# Designing a minibinder for UPF0248 protein M1425_2629

The target is UPF0248 protein M1425_2629 from Saccharolobus islandicus.

Target sequence: MKIKDAVNMIRWKYREKIDDYVVIIIDRLTENGLKEISFSEIDDVDNNYLYLKSEENTVIPLHRVLMIKRKSDNALIWKR

Starting binder sequence: NDEVLQEMLKEFGKAKTYEEQEAVVNKYIYYLSSDPIFAHTFLRVAESQVRRDIEKGELASAESVKRIYEKVKKIASQ

In silico complex, binder last:
């Protein structure tokens, strides 16, 4: 399953528990090179970008998304 | 270019008036007219901004951003 489809599936299927889901991205500005983004921050997704709900209009290239996790049980939902 | 796109999107987010928004569009017009992915991504962001403005009752802002959306759509189709 491609990352775009996985993101959209989670946003639709788990919309009532959306705060329990995160994407893990590559981020070279952090100590471990990874950053966690809550699904509650996601506005949209297409073939190229993840669109965040921010006044800066932040977009994340999909190739930086490594995995999707559920926080409550640390389940791996999707990985690259 | 992801860095240039993020730069434009950040500048657009700070723009409050149609004139300021148009200035941002004009600054990046080369990318909007020559890179279909760049233009498409900006248009998705502008569309989302319109929706958010309407939800918040910011109708003047929604109208201004909608005008920008149509302008960029025309630029990108050339």
């Amino acid at each position: 399953m491609k990352i775009k489809d996985a993101v959209n599936m989670i946003r639709w299927k788990y919309r009532e528990k959306i705060d329990d889901y995160v994407v893990i991205i590559i981020d070279r500005l952090t100590e471990n090179g990874l950053k966690e983004i809550s699904f509650s921050e996601i506005d949209d997704v297409d073939n190229n970008y993840l669109y965040l709900k921010s006044e800066e209009n932040t977009v994340i290239p999909l190739h930086r998304v490594l995995m999707i996790k559920r926080k409550s049980d640390n389940a791996l939902i999707w990985k690259r | 270019n992801d860095e240039v796109l993020q730069e434009m999107l950040k500048e657009f987010g700070k723009a409050k008036t149609y004139e300021e928004q148009e200035a941002v569009v004009n600054k990046y017009i080369y990318y909007l007219s020559s890179d279909p992915i760049f233009a498409h991504t900006f248009l998705r962001v502008a569309e989302s901004q319109v929706r958010r403005d309407i939800e918040k009752g910011e109708l003047a802002s929604a109208e201004s951003v909608k005008r920008i959306y149509e302008k960029v759509k025309k630029i990108a189709s050339q």

All structures here are computer models, and every effect on binding is predicted from them, not measured.

## Design 1: p.Leu5Phe

Problem: The starting binder is our first template. Its Leu5, in helix 1, rests against target Tyr49. What does phenylalanine do here?

Solution: The design is predicted to bind far more weakly. No reliable binding pose emerges, perhaps because the ring is too bulky for the space leucine fills. Leu5 stays.

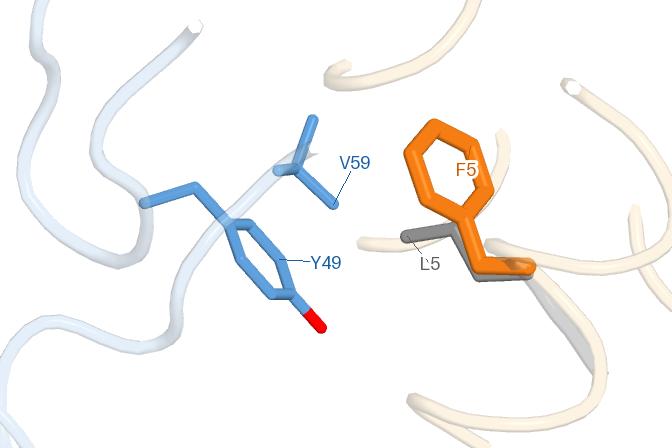
p.Leu5Phe overlaid on the template's pose, with the old side chain gray, the new one orange, and target Tyr49 and Val59 blue. Dashes in these pictures mark polar contacts in a single prediction; the discussion ignores those that don't recur across predictions.

## Design 2: p.Arg44Leu

Problem: Binder Arg44, in helix 3, forms salt bridges with target Asp44 and Asp46, hydrogen-bonds to the target's Val45 backbone and lies against its Tyr51. Can leucine substitute?

Solution: The mutation is computed to be highly unfavorable, and the binder cannot be placed with confidence. This acidic patch probably needs a positive partner, so Arg44 remains.

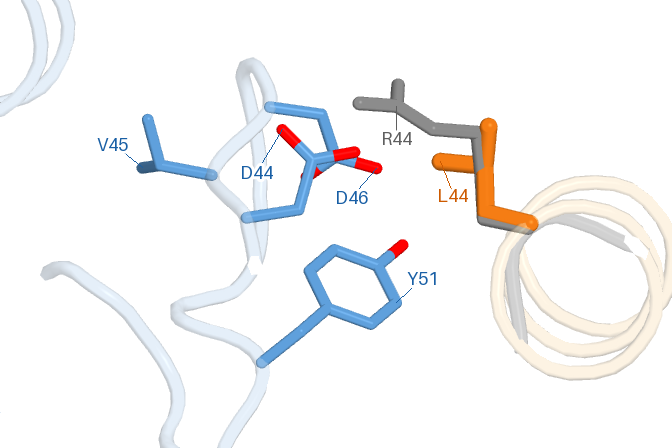
p.Arg44Leu overlaid on the template's pose, near target Asp44, Val45, Asp46 and Tyr51.

## Design 3: p.Gln6Ile

Problem: Gln6, in binder helix 1, hydrogen-bonds to the backbone of target Val59. What happens with nonpolar isoleucine?

Solution: Tighter binding is predicted, and this becomes the template. Ile6 meets target Pro61, binder Asp2 reaches target Pro61 and His63, and binder Glu3 pairs with target Arg64. These gains apparently outweigh the hydrogen bonds lost at binder positions 6, 9 and 44.

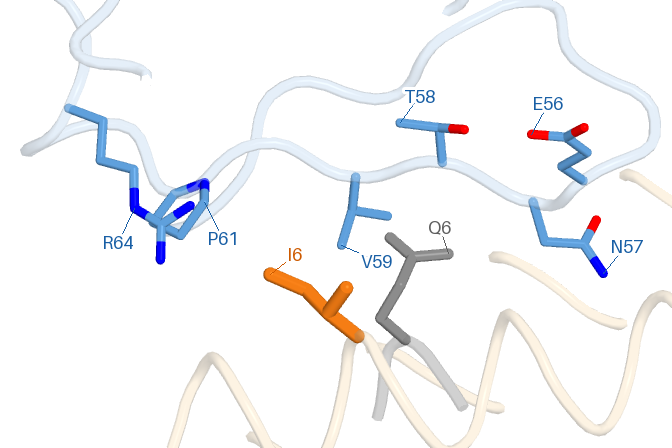
p.Gln6Ile beside target Val59, Pro61 and Arg64.

## Design 4: p.Gly13Ala

Problem: Gly13, in binder helix 1, only grazes target Glu55 and Asn57. Does adding a methyl group matter?

Solution: Predicted binding is essentially unchanged. Alanine merely brushes target Glu55, probably burying little surface. The template keeps glycine.

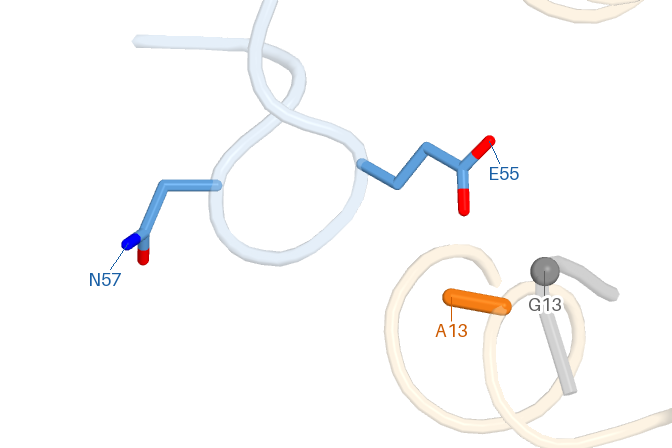
p.Gly13Ala near target Glu55 and Asn57.

## Design 5: p.Val45Ala

Problem: Val45, in binder helix 3, sits against target Tyr51 and Asn57. What if it shrinks to alanine?

Solution: Binding is predicted to be much weaker, so valine stays. Alanine hardly reaches either residue, and new contacts from binder Leu9, Arg51 and Arg52 seem unable to repay the lost packing.

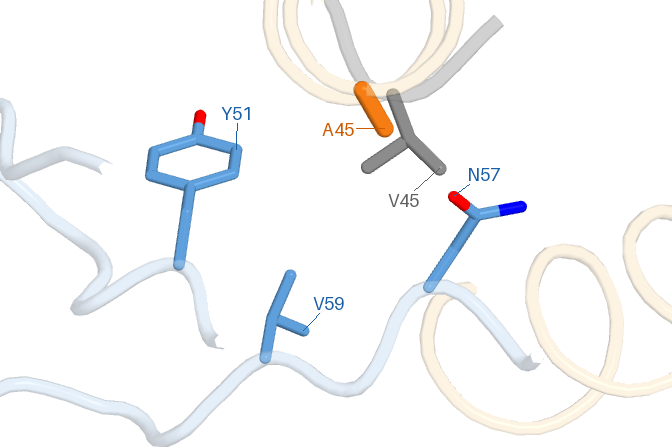
p.Val45Ala with target Tyr51, Asn57 and Val59.

## Design 6: p.Glu3Tyr

Problem: Glu3, in binder helix 1, forms a salt bridge with target Arg64. How does tyrosine compare?

Solution: It is computed to be unfavorable and is dropped. Tyrosine finds no lasting partner, and binder Arg44 loses its bridge to target Asp46. Removing the charge opposite Arg64 is a likely cost.

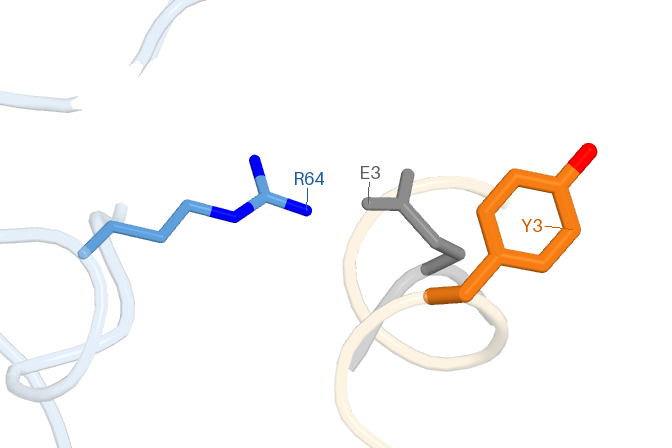
p.Glu3Tyr near target Arg64.

## Design 7: p.Asp2Thr

Problem: Early in helix 1, binder Asp2 hydrogen-bonds to target Tyr49 and His63 and lies against Tyr49 and Pro61. Can threonine do this job?

Solution: This design is predicted to bind far more weakly. Threonine keeps the other contacts but loses target His63, and binder Glu3 parts from target Arg64. Binder Arg51 gains a bridge to target Asp43, apparently too little compensation. Asp2 stays.

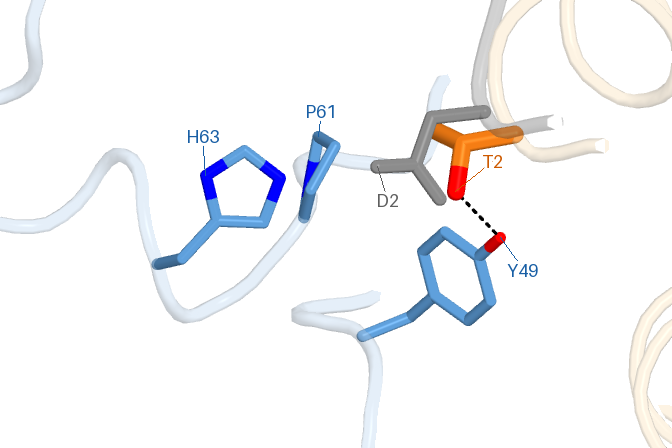
p.Asp2Thr with target Tyr49, Pro61 and His63.

## Design 8: p.Asp2Leu

Problem: Leucine resembles aspartate in shape but is nonpolar. How does it fare at binder position 2, beside target Tyr49, Pro61 and His63?

Solution: The swap is computed to be strongly unfavorable and is discarded. No dependable pose is found. Together with threonine, this suggests that aspartate's hydrogen bonds matter.

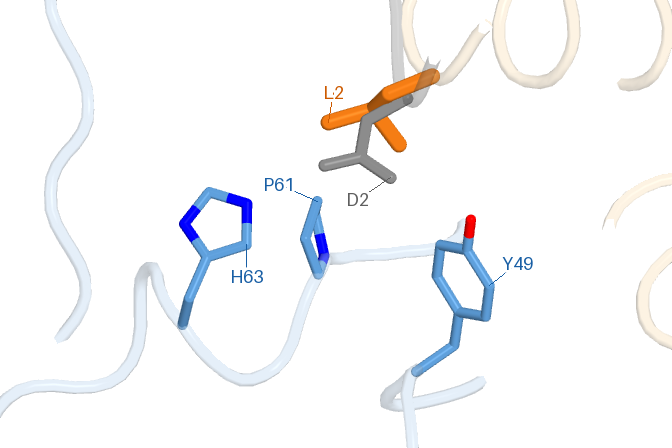
p.Asp2Leu with target Tyr49, Pro61 and His63.

## Design 9: p.Thr41Ala

Problem: Thr41, in binder helix 3, lies against target Tyr49 and Tyr51. What follows from trimming it to alanine?

Solution: The design is predicted to bind far more tightly and becomes the template. Alanine still touches both rings, and binder Ile37 now meets target Asn48, although binder Arg44 loses its bridge to target Asp46. A smaller side chain may let the helix settle closer.

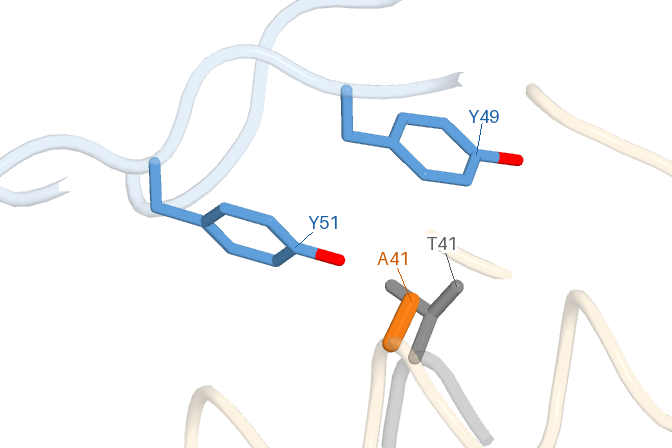
p.Thr41Ala against target Tyr49 and Tyr51.

## Design 10: p.Ala41Val

Problem: Binder Ala41 now contacts target Tyr49 and Tyr51. Would the larger nonpolar surface of valine suit them?

Solution: Much weaker binding is predicted, so alanine stays. Valine touches both rings, but binder Ile37 loses target Asn48. Valine is branched like threonine, which points to bulk, more than polarity, as the limit here.

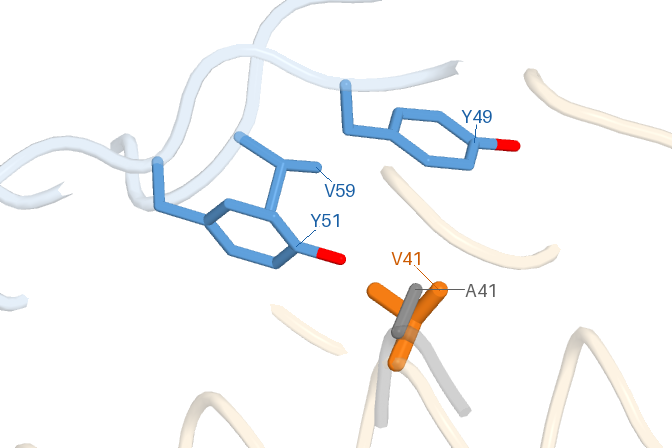
p.Ala41Val with target Tyr49, Tyr51 and Val59.

## Design 11: p.Leu9Thr, p.Val45Trp and p.Arg51Tyr

Problem: In the template, Leu9 touches target Val59, Val45 touches target Tyr51 and Thr58, and Arg51 pairs with target Asp43. What do threonine, tryptophan and tyrosine, respectively, bring?

Solution: Together they are computed to be very unfavorable, and none is kept. Trp45 contacts target Asn57 and Val59 and hydrogen-bonds to the Asn57 backbone, but Thr9 only skims Asn57 and Tyr51 has no stable partner. Lost charge pairing or crowding could be responsible; the effects cannot be separated.

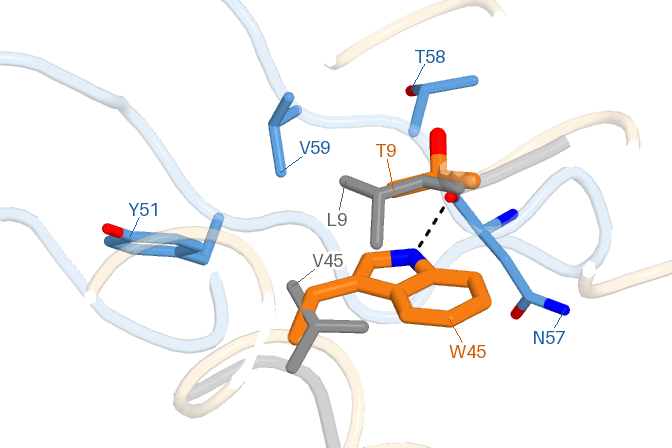
p.Val45Trp and p.Leu9Thr with target Tyr51, Asn57, Thr58 and Val59.

## Design 12: p.Leu9Ala, p.Gly13Ala and p.His40Asn

Problem: Binder Leu9 touches target Val59, binder Gly13 has no lasting contact, and binder His40 grazes target Asp46 and Tyr51. What if the first two become alanine and the third asparagine?

Solution: The combination is predicted to bind more tightly and becomes the template. The Ala9 backbone hydrogen-bonds to target Asn57, Ala13 rests on target Glu56 and Asn57, and Asn40 hydrogen-bonds to target Asp46. Binder Val45 and Gln49 also engage Asn57. A snugger fit to this target loop may help, even though binder Glu47 approaches the similarly charged target Asp44.

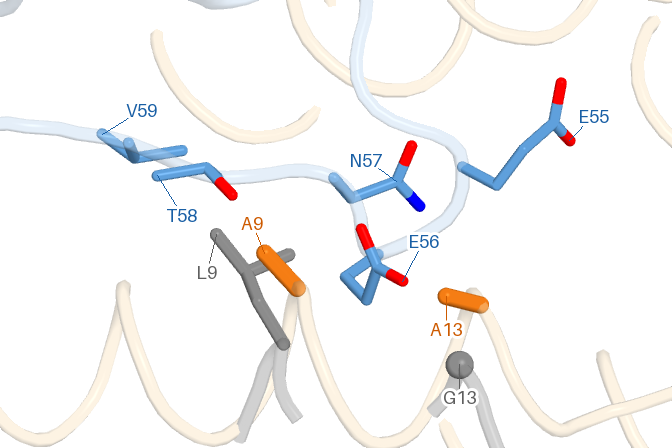
p.Leu9Ala and p.Gly13Ala along target Glu55 through Val59.

## Design 13: p.Ala9Leu

Problem: Ala9, in binder helix 1, bonds through its backbone to target Asn57. What does restoring leucine alone do?

Solution: The reversal is computed to be unfavorable. Leucine regains target Val59 in place of that bond, and binder Arg52 loses packing against target Ser54 and Glu55. Alanine, which stays, thus seems to contribute to the previous gain, perhaps by leaving room for the loop.

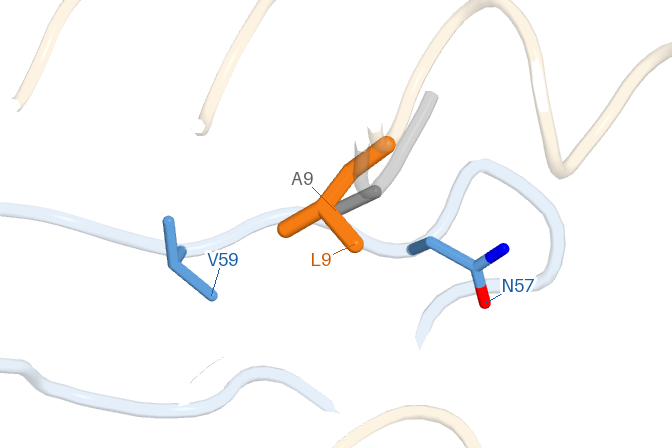
p.Ala9Leu near target Asn57 and Val59.

## Design 14: p.Phe12Leu

Problem: Phe12, in binder helix 1, makes only glancing contact with target Asn57. Will leucine serve?

Solution: Predicted binding is far weaker, so Phe12 remains. Leucine makes no consistent target contact, the binder shifts, and its Ala9 and Ala13 lose the target loop. The ring may support the binder's shape beneath the interface.

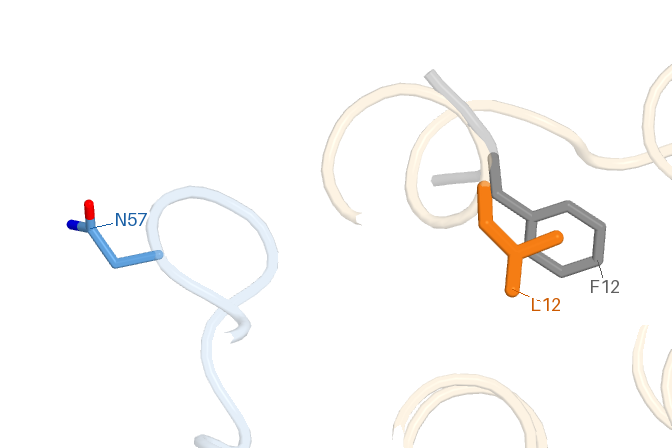
p.Phe12Leu near target Asn57.

## Design 15: p.Gln49Ser

Problem: Gln49, in binder helix 3, hydrogen-bonds to target Asn57. Can serine, also polar, replace it?

Solution: The mutation is computed to be highly unfavorable and is not adopted. Serine appears too short to reach, and binder Ala9 and Ala13 also lose their loop contacts. Glutamine probably helps position target Asn57 for them.

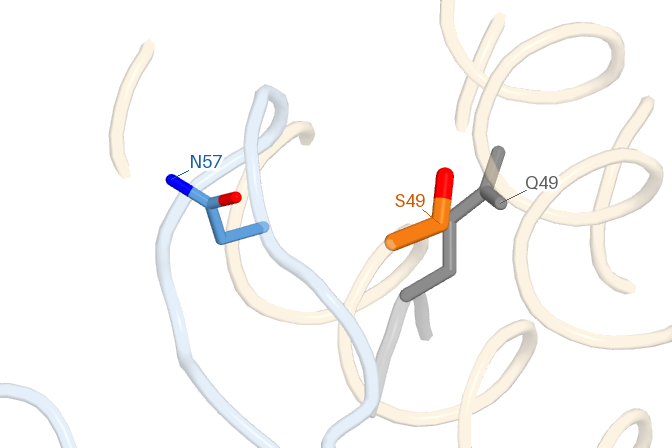
p.Gln49Ser near target Asn57.

## Design 16: p.Ile6Val

Problem: Binder Ile6 leans on target Pro61. What changes with valine, one carbon smaller?

Solution: The design is predicted to bind more weakly, so isoleucine stays. Valine only grazes target Val59, and binder Arg52 loses packing against target Ser54. The extra carbon likely provides the reach to Pro61.

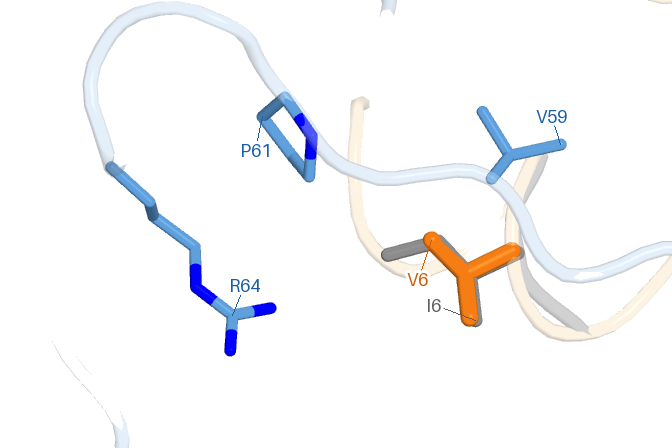
p.Ile6Val with target Val59, Pro61 and Arg64.

## Design 17: p.Asp2Pro, p.Ala9Ser and p.Phe12Gly

Problem: Binder Asp2 engages target Tyr49, Pro61 and His63, while binder Ala9 bonds to target Asn57 and binder Phe12 brushes it. How do proline, serine and glycine fare in their places?

Solution: Far weaker binding is predicted, and the template stands. With no trustworthy pose, contacts cannot explain the result, though other replacements of Asp2 and Phe12 are costly on their own.

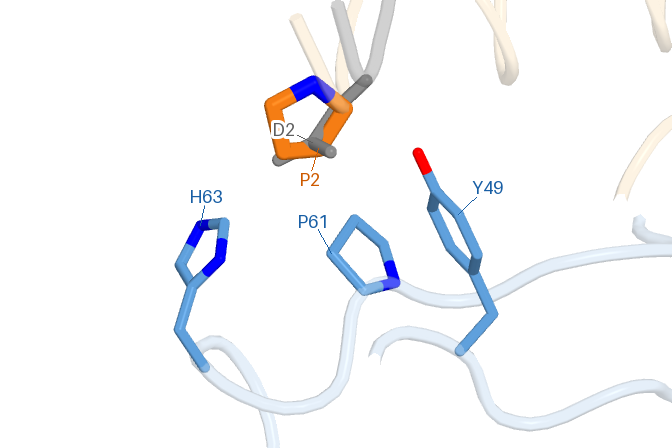
p.Asp2Pro with target Tyr49, Pro61 and His63.

## Design 18: p.Lys10His, p.Arg44Tyr and p.Val45Asn

Problem: On the binder, Lys10 skims target Glu56, Arg44 pairs with target Asp44 and touches target Tyr51, and Val45 meets target Tyr51 and Asn57. What about histidine, tyrosine and asparagine, respectively?

Solution: This set is computed to be strongly unfavorable and is left behind. The binder's placement is uncertain. Losing both charge and nonpolar packing around target Tyr51 is a plausible cause, but no single mutation can be blamed.

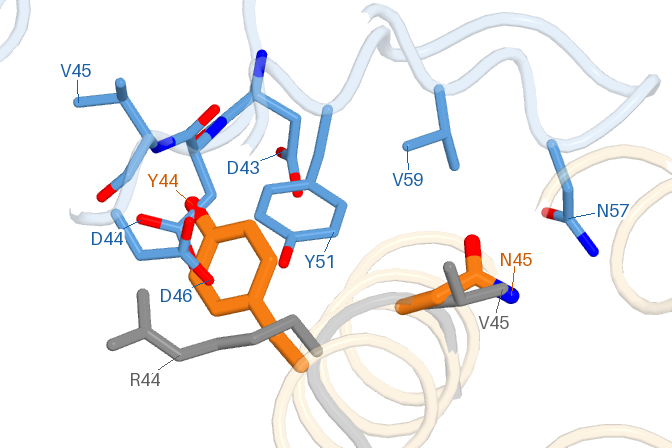
p.Arg44Tyr and p.Val45Asn overlaid on the template's pose, near target Asp44, Asp46, Tyr51 and Asn57.

## Design 19: p.Asp2Glu, p.Leu5Lys and p.Ala41Leu

Problem: Binder Asp2, Leu5 and Ala41 all touch target Tyr49; Asp2 also meets target Pro61 and His63, and Ala41 target Tyr51. What do glutamate, lysine and leucine do there?

Solution: The design is predicted to bind much more weakly, leaving the template unchanged. No convincing pose is found. All three side chains are longer and may together crowd target Tyr49.

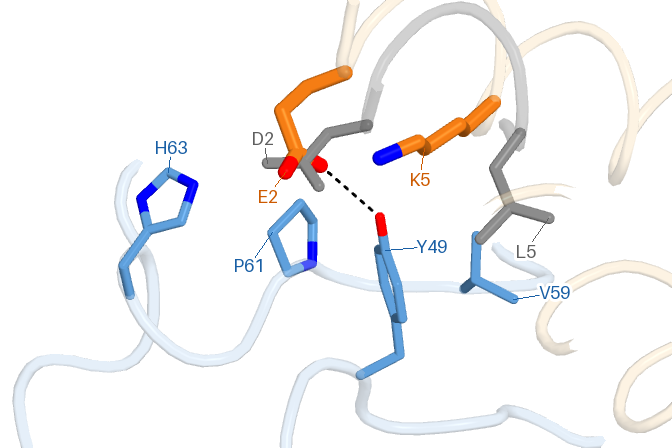
p.Asp2Glu and p.Leu5Lys with target Tyr49, Val59, Pro61 and His63.

## What this target wants from a binder

Design 12 is the best overall and is predicted to bind far more tightly than the start. It carries p.Gln6Ile, p.Leu9Ala, p.Gly13Ala, p.His40Asn and p.Thr41Ala.

Final binder sequence: NDEVLIEMAKEFAKAKTYEEQEAVVNKYIYYLSSDPIFANAFLRVAESQVRRDIEKGELASAESVKRIYEKVKKIASQ

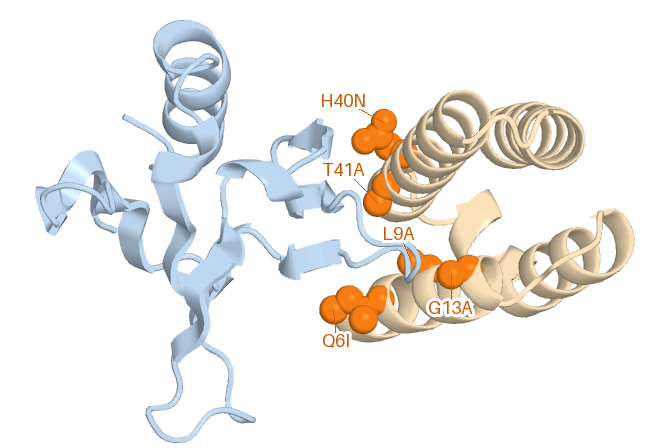
The final complex, with the target pale blue, the binder pale orange and side chains that differ from the start as orange spheres.

The predictions favor closely sized nonpolar side chains over target Tyr49, Tyr51 and Pro61: binder Leu5, Ile6, Val45 and a small Ala41. Around these they favor polar partners, with binder Asp2 at target Tyr49 and His63, Glu3 at target Arg64, and Arg44 at target Asp44. Near the target's Asn57 loop, they prefer a binder with a small Ala9, a long, polar Gln49 and an aromatic Phe12.

They disfavor extra bulk at binder positions 5, 9 and 41, shorter side chains at 6, 12, 45 and 49, and removal of the charges at 2, 3 and 44.